# Mutating a nanobody against an enoyl-CoA hydratase-related protein

The target was an enoyl-CoA hydratase-related protein from Actinomycetes, possibly a single domain of it: MPTLTKDSTVWTLDLGSDENRFHPEWLEQTDALLDEIADSTEPAVLVTAGSGKFFSNGLDLEWLGANGDRLGWYVDRIHALFAKVLTLPVPTVAAVNGHAFGGGAMLAMAHDFRVMREDRGFFCFPRSTSTSRSPPGCPP

The starting binder was a 114-residue nanobody: QVQLQESGGGLVQAGGSLRLSCAASGSISNDNIVGWYRQAPGKQREFVAISFGENTSYAGSVKGRFTISRDNAKNTVYLQMNSLEPEDTAVYYCNVFKGRNTYWGQGTQVTVSA

Predicted structure:
Amino acid sequence: MPTLTKDSTVWTLDLGSDENRFHPEWLEQTDALLDEIADSTEPAVLVTAGSGKFFSNGLDLEWLGANGDRLGWYVDRIHALFAKVLTLPVPTVAAVNGHAFGGGAMLAMAHDFRVMREDRGFFCFPRSTSTSRSPPGCPP
Amino acid sequence: QVQLQESGGGLVQAGGSLRLSCAASGSISNDNIVGWYRQAPGKQREFVAISFGENTSYAGSVKGRFTISRDNAKNTVYLQMNSLEPEDTAVYYCNVFKGRNTYWGQGTQVTVSA
């Protein structure tokens, strides 16, 4: 589950220690933490990272398989998350600590800047949803 | 706007295999979520398999025996069912999420005899 740590002018959003998939509870908690940032009058920089092997693997296909009739709502919630990150009133950095796939890569792309871990992580998109421009620190 | 038609169901003995097909009337891409569900008599529809891009997920009861795949060029989704058990007897439905809508097929009967 995501957590927010505030250390002076640097705020760190920890996405969690597992695959950090977009389960509805994970989305709800992440949304609430982002609201704290958006409502603050003092933040300088947001850094988003996972604390384990992954940044985020995106869609929670297990939840979605069991809840297929809610797919429209689910997609809307995920798009709202990306929009919220994109429009935050502070500079944002995705510190891609590990694997980022599909919707997880799109979450990283919603940040202003991206940095990648050099030794084992990589930054990936679905082909049909990828941008035409590679982020700084990612393979082209 | 997408119409789905399942085929490939039938009667098979326990331990056998079947391959289900789901033909779509419109284009399917890796951005579309596709899935298989099943409903046994008197039970609620249950999840079987789902695919999005290169990622898949399976219900625990079918993991290792069933494989979802797709051929986007043919606008077709498949379910390969191996090591079938009588408990797999159900009507199998495919679905596709596209354009913020979920589309369902009419279903195909699979019957596994002891």
């Amino acid at each position: 589950m995501p957590t927010l740590t505030k250390d002076s002018t640097v705020w760190t959003l920890d996405l969690g220690s597992d695959e950090n998939r977009f389960h509805p509870e994970w989305l709800e908690q992440t949304d609430a933490l982002l609201d704290e940032i958006a409502d603050s009058t003092e933040p300088a920089v947001l850094v988003t990272a996972g604390s384990g092997k992954f940044f985020s693997n995106g869609l929670d296909l297990e939840w979605l398989g069991a809840n297929g009739d809610r797919l429209g709502w689910y997609v809307d919630r995920i798009h709202a998350l990306f929009a919220k990150v994109l429009t935050l009133p502070v500079p944002t950095v995705a510190a891609v600590n590990g694997h980022a796939f599909g919707g997880g890569a799109m979450l990283a792309m919603a940040h202003d800047f991206r940095v990648m871990r050099e030794d084992r992580g990589f930054f990936c998109f679905p082909r049909s949803t990828s941008t035409s421009r590679s982020p700084p620190g990612c393979p082209p | 706007q997408v119409q789905l038609q399942e085929s490939g169901g039938g009667l098979v003995q326990a331990g056998g295999s079947l391959r289900l097909s789901c033909a779509a009337s419109g284009s399917i891409s890796n951005d579309n979520i596709v899935g298989w569900y099943r409903q046994a008599p008197g039970k609620q529809r249950e999840f079987v398999a789902i695919s999005f891009g290169e990622n898949t997920s399976y219900a625990g009861s079918v993991k290792g025996r069933f494989t979802i795949s797709r051929d986007n060029a043919k606008n077709t989704v498949y379910l390969q069912m191996n090591s079938l058990e009588p408990e797999d007897t159900a009507v199998y439905y495919c679905n596709v999420f596209k354009g913020r809508n979920t589309y369902w097929g009419q279903g195909t009967q699979v019957t596994v005899s002891a």

The site centred on the target's helical residues L61, L64, G65, L71, G72, V75 and D76, with loop residues such as N57, L59 and G68 nearby. Numbering runs sequentially along each chain, not by an antibody scheme.

At the start, the binder's I33 (CDR1) and I50, F52 and S57 (CDR2) covered the target's leucines. Framework residues Y37 and F47 rested on target G65, while CDR3 supplied F97 and R100.

All structures and binding outcomes here were predicted by computer, and none was measured in an assay. Each step mutated the reference, meaning the best design up to then.

## Step 1: F97Y

The binder's F97, in CDR3, lay against target L71, G72 and V75. What F97Y did to predicted binding was weaken it. The variant could not be placed reliably, and the reference stayed. Tyrosine adds a hydroxyl, which probably found neither room nor a partner on this nonpolar surface.

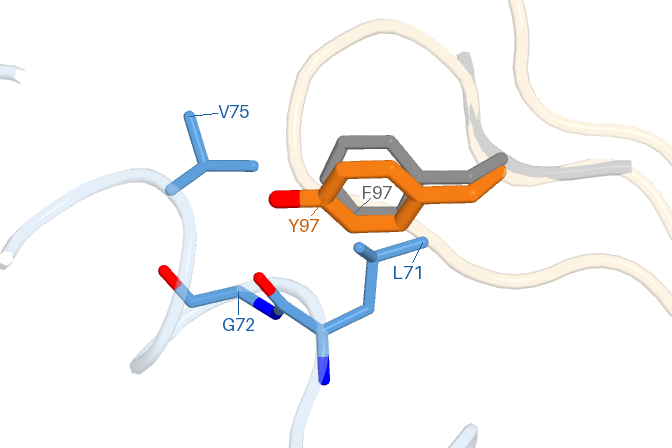
F97Y overlaid on the earlier pose near target L71, G72 and V75, with the old side chain gray, the new one orange and target residues blue. Each close-up shows one of several predicted models, with close polar atoms joined by dashes; the discussion ignores those that don't recur across predictions.

## Step 2: I33W

In CDR1, the binder's I33 touched target L64 and L71. Predicted binding after I33W was worse than that of the reference, so the mutation was dropped. The modelled pose was uncertain, but a rigid indole may simply be too large to sit between these leucines.

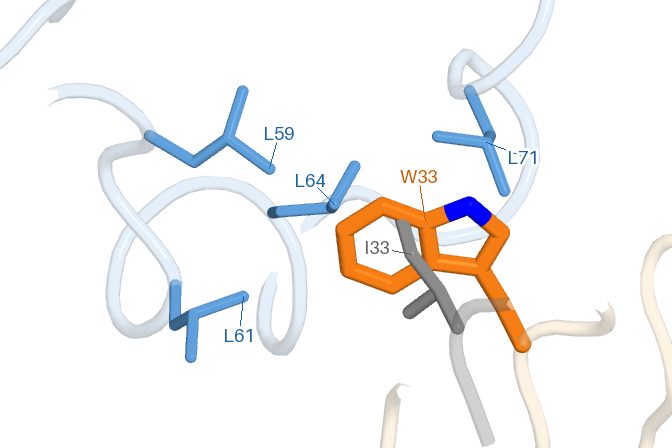
I33W with target L59, L61, L64 and L71.

## Step 3: I50W

The binder's I50, in CDR2, nestled against target L61 and L64. The I50W variant's computed affinity decreased, and it was discarded. No dependable pose emerged. Tryptophan is hydrophobic too, so shape was the likelier problem.

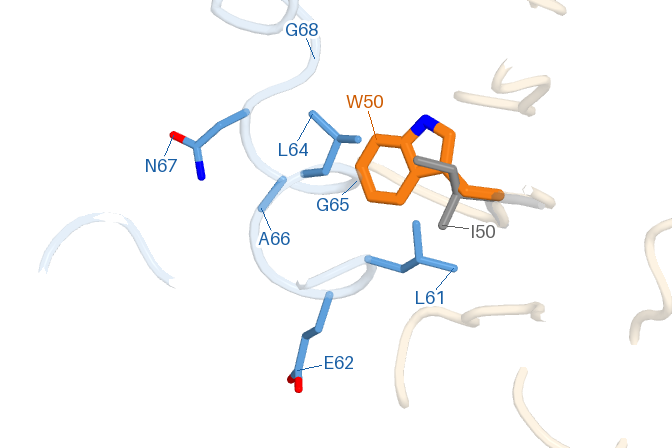
I50W overlaid on the earlier pose near target L61, L64 and G65.

## Step 4: T56L and F97D

The binder's T56 (CDR2) grazed target L61, and F97 still covered L71, G72 and V75. With T56L and F97D applied, modelled binding was reduced, and neither was kept. The binder's placement was doubtful. Burying a carboxylate against nonpolar residues is costly, which makes F97D a suspect, although the mutations were not separated.

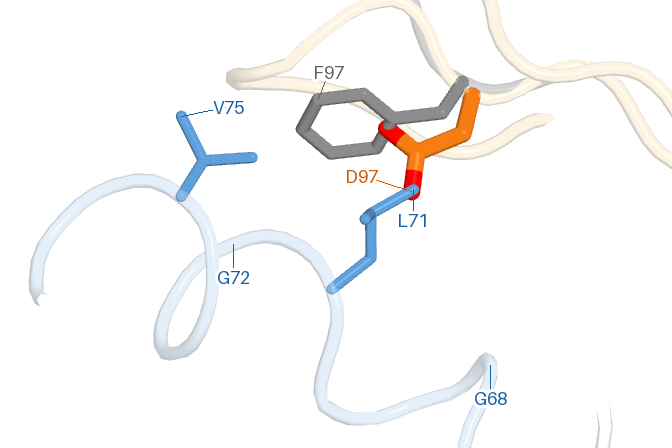
F97D overlaid on the earlier pose near target G68, L71, G72 and V75.

## Step 5: F97G

This mutation removed the binder's ring from target L71, G72 and V75. The predicted interaction benefited greatly, and the F97G variant became the reference.

G97 only brushed L71, but binder R100 now lay against target G72 and V75, and binder E54 reached target P140. The ring had probably kept CDR3 from settling onto the helix. Tyrosine would have kept that bulk and aspartate brought a charge, whereas glycine offered space and flexibility.

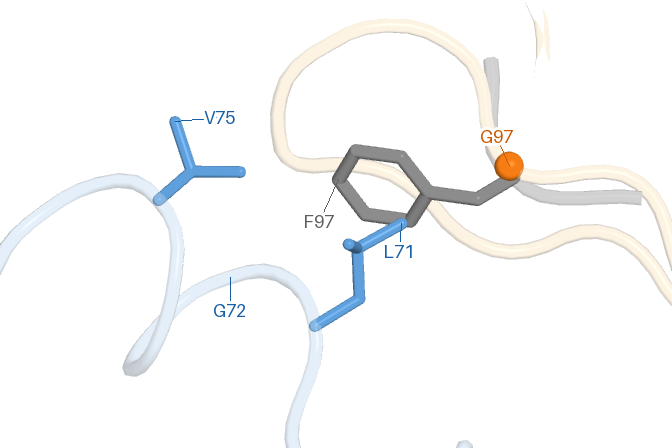
F97G with target L71, G72 and V75.

## Step 6: K98S

The binder's K98, in CDR3, made only glancing contact with target L71. What K98S did to predicted binding was leave it about as it was, so the reference stood.

S98 had no lasting contact, and binder D31 and E54 lost touch with target S128 and P140, respectively. Apparently neither the lysine nor these outlying contacts contributed much.

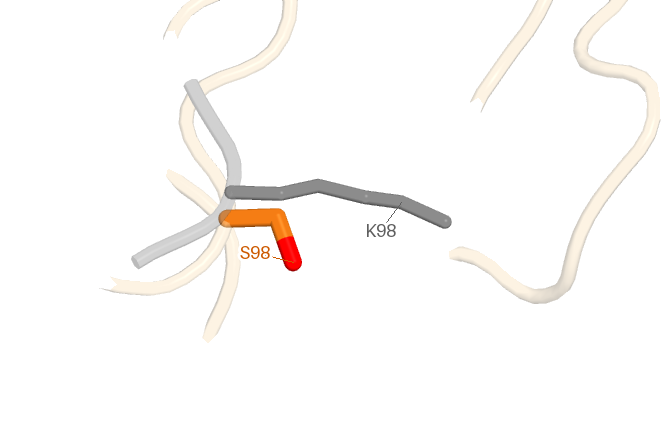
K98S, with no target residue close enough to be drawn.

## Step 7: G53L, K98S and T102Q

The binder's G53 (CDR2) had no steady partner. In CDR3, K98 skimmed target L71, and T102 skimmed G68 and L71. Predicted binding after G53L, K98S and T102Q was better than that of the reference, and all three were carried forward.

Q102 hydrogen-bonded to the backbone of target G68 and rested on L71, as its longer, amide-tipped side chain allows. L53 lightly touched target G102, while S98 stayed clear. Since K98S alone had been neutral, the gain probably came from one or both of the others.

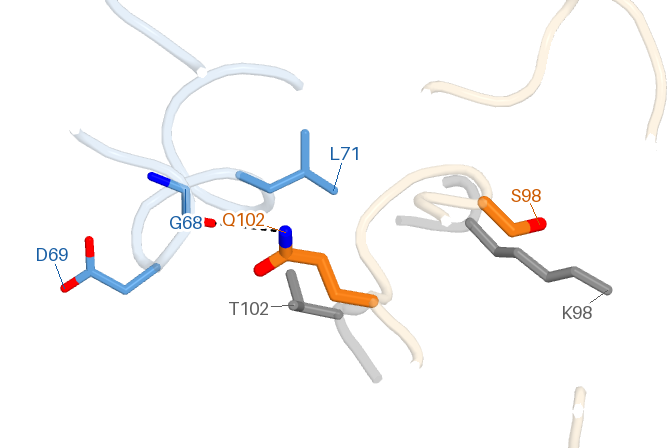
T102Q and K98S with target G68, D69 and L71.

## Step 8: I50M, S51V and N55I

In the binder's CDR2, I50 now contacted target L61, L64 and G65, S51 grazed L61, and N55 hydrogen-bonded to N57. The triple variant's computed affinity decreased sharply, and it was set aside.

No trustworthy pose was found. Isoleucine at 55 cannot form the side-chain hydrogen bonds of asparagine, but reshaping positions 50 and 51 may have mattered as much.

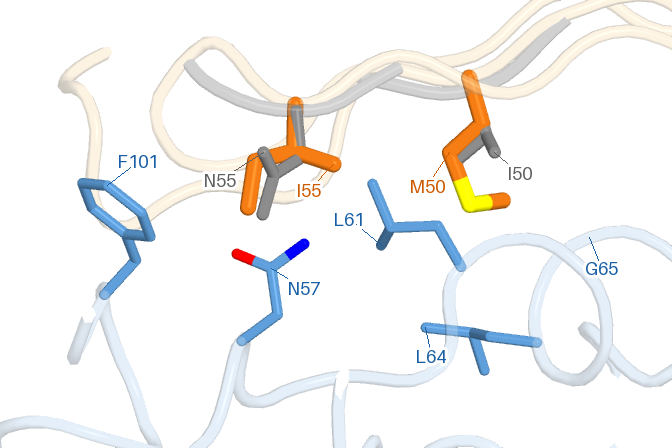
I50M and N55I overlaid on the earlier pose near target N57, L61, L64, G65 and F101.

## Step 9: I33V and I50M

The binder's I33 leaned on target L59 and L64, and I50 on L61, L64 and G65. With I33V and I50M applied, modelled binding was greatly reduced, and the reference was retained.

The pose was again uncertain. Both isoleucines met L64, so shortening one while making the other unbranched and flexible may have loosened their shared packing.

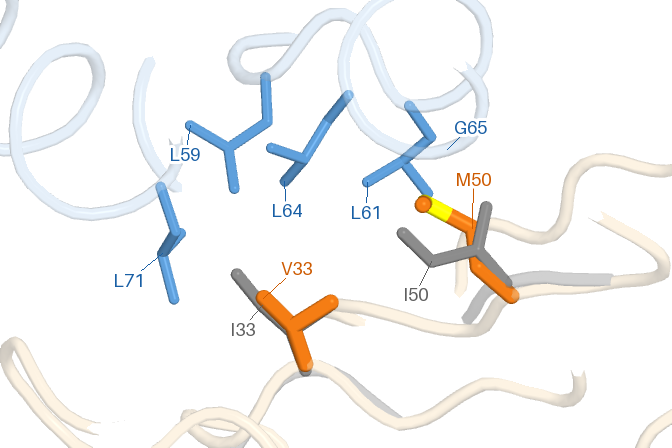
I50M and I33V overlaid on the earlier pose near target L59, L61, L64, G65 and L71.

## Step 10: S57H

The binder's S57, in CDR2, sat against target L61. The predicted interaction between the target and the S57H variant benefited, making it the new reference.

H57 kept L61 and also reached target E62. A polar ring plausibly suits this boundary, where a leucine adjoins an acidic residue.

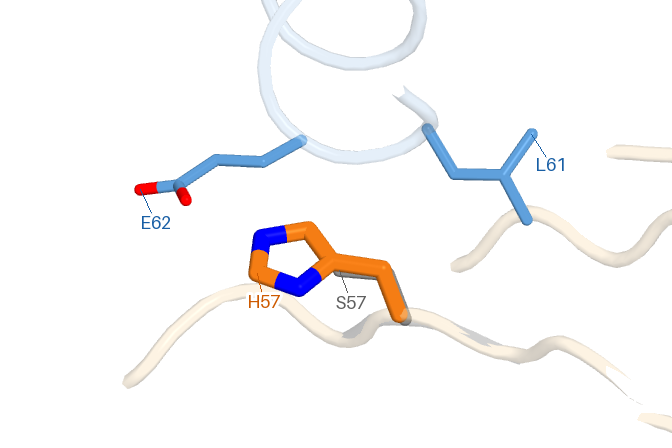
S57H with target L61 and E62, the old binder overlaid on the new pose.

## Step 11: I50T

The binder's I50 still lay on target L61, L64 and G65. What I50T did to predicted binding was weaken it severely, and the isoleucine stayed.

The variant had no reliable pose. Threonine is branched like isoleucine but smaller and polar, so it probably covered the leucines poorly. Together with I50W, this suggested a need for both the proper size and a nonpolar surface.

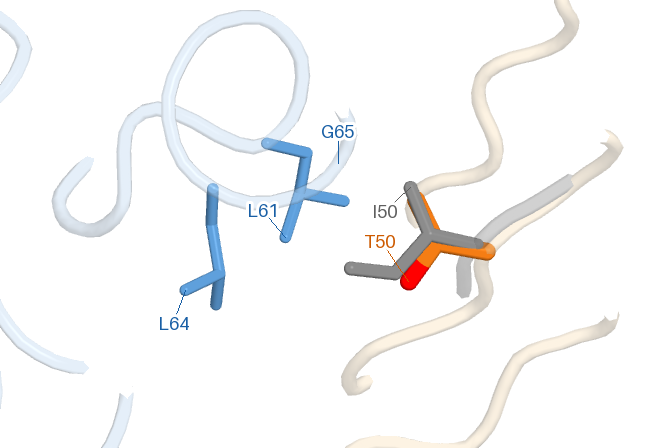
I50T overlaid on the earlier pose near target L61, L64 and G65.

## Step 12: D31M and I50M

The binder's D31 (CDR1) rested on target P126, and I50 on L61, L64 and G65. Predicted binding after D31M and I50M was worse than that of the reference, so the pair was not adopted.

M31 made no steady contact, while M50 touched the same residues as isoleucine had. Losing P126 or fitting less snugly at 50 could have been responsible, and the contacts alone did not settle which.

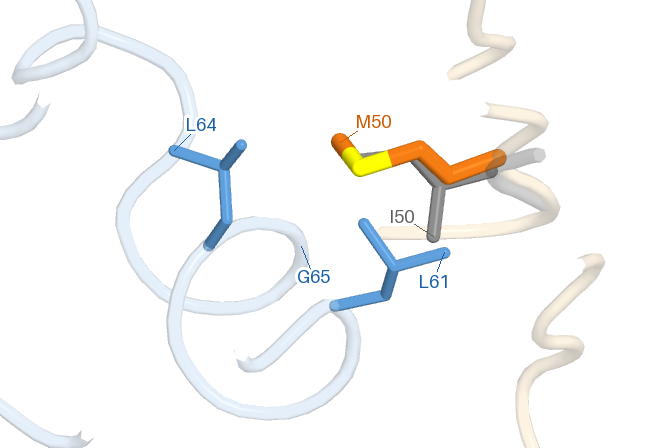
I50M with target L61, L64 and G65.

## Step 13: N30D and G97P

The binder's N30 (CDR1) just reached target P126, and G97 just reached L71. The computed affinity of the N30D and G97P variant decreased steeply, and both were discarded.

Its placement was unreliable. Proline restricts the backbone and may have undone the freedom glycine gave CDR3, though the new charge at 30 could also have contributed.

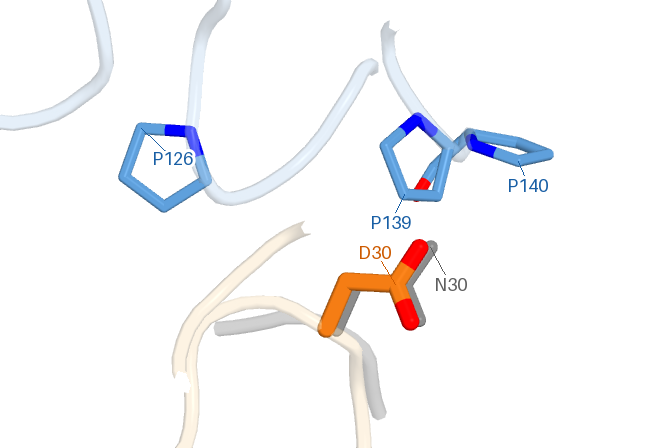
N30D overlaid on the earlier pose near target P126, P139 and P140.

## Step 14: S29Y and R100Q

The binder's S29 (CDR1) had no regular contact. R100 formed a salt bridge with target D76, lay along G72 and V75, and shared a backbone hydrogen bond with G72. With S29Y and R100Q applied, modelled binding was much reduced, and the reference held.

The pose shifted, and binder I33 picked up target L71. Y29 found no steady partner, and Q100 made only a hydrogen bond to D76. Losing arginine's charge and reach was the likely cause, although R100Q was not tried alone.

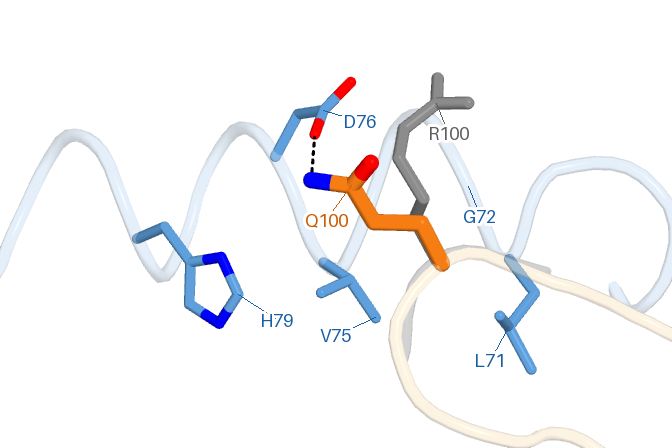
R100Q with target L71, G72, V75, D76 and H79.

## Step 15: D31M and N55Q

The binder's D31 lay on target P126, while N55 by now only brushed N57 and L61. With D31M and N55Q, the predicted interaction benefited, and this variant became the reference.

Q55 hydrogen-bonded to the backbone of target N57, perhaps thanks to its extra methylene, and M31 again had no lasting contact. Binder I33 gained target L71, while I50 lost G65 and R100 lost its packing on G72. Neither mutation was isolated, but D31M's presence here pointed to I50M as the likelier liability in step 12.

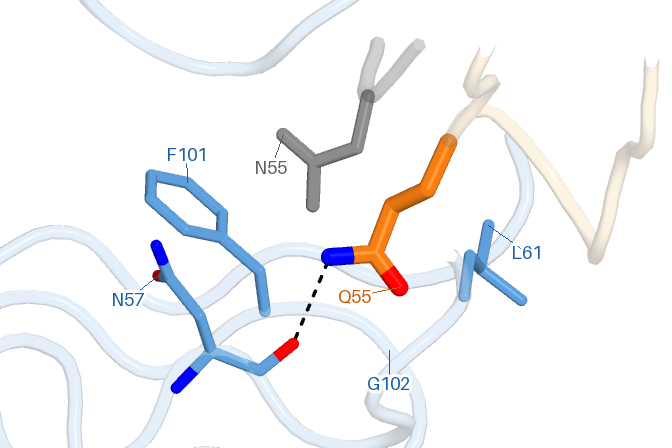
N55Q with target N57, L61, F101 and G102.

## Step 16: G99R

The binder's G99, in CDR3, lightly touched target L71 and V75. What G99R did to predicted binding was weaken it greatly, and it was not kept.

R99 formed a salt bridge with target D76, plus packing and a backbone hydrogen bond with G72, but the pose shifted. Binder F52 gained L64 and L71, and I50 traded L64 for G65. Framework Y37 lost its packing on G68, and F47 came off G65. The attractive local contacts apparently cost more elsewhere than they returned.

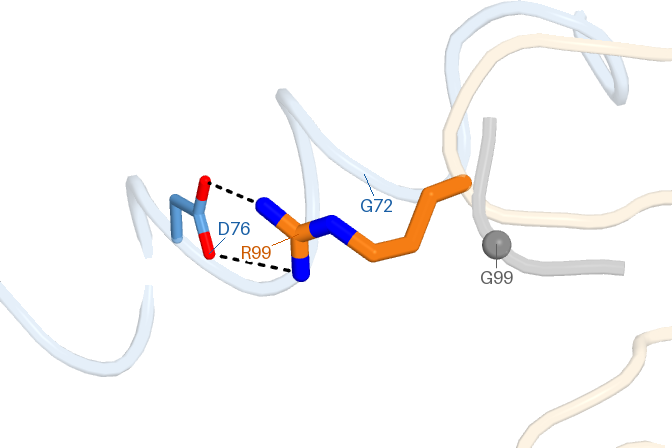
G99R with target G72 and D76, the old binder overlaid on the new pose.

## The final design

The best design came from step 15 and carried D31M, G53L, N55Q, S57H, F97G, K98S and T102Q. Its interface was modelled with confidence, and its predicted binding was far better than the start's.

Its sequence was: QVQLQESGGGLVQAGGSLRLSCAASGSISNMNIVGWYRQAPGKQREFVAISFLEQTHYAGSVKGRFTISRDNAKNTVYLQMNSLEPEDTAVYYCNVGSGRNQYWGQGTQVTVSA

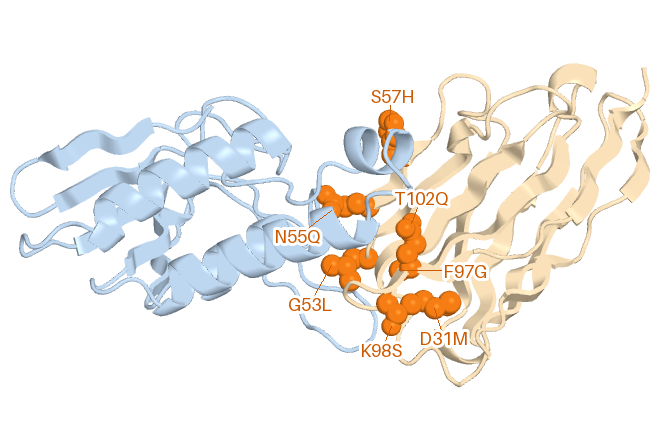
The final complex, with the target pale blue, the binder pale orange and side chains that differ from the start as orange spheres.

## What this target wants

The predictions favored a closely fitted hydrophobic core, with binder I33, I50 and F52 on target L59, L61, L64 and L71. Every variant that replaced either isoleucine fared worse. Framework Y37 and F47, never mutated, covered target G65, with Y37 hydrogen-bonding to its backbone.

In CDR3, they favored glycine at 97 and 99 and arginine at 100, paired with target D76. At the rim, they favored histidine at 57 beside target L61 and E62. Glutamines at 55 and 102, reaching the backbone of target N57 and G68, and leucine at 53, on G102 and P126, arrived in favorable combinations, so their individual worth is less certain.

The predictions argued against tryptophan at 33 or 50, threonine or probably methionine at 50, and aromatic bulk at 97. Aspartate or proline at 97 and glutamine at 100 were also suspect, as was a new salt bridge from 99 that displaced the rest of the interface.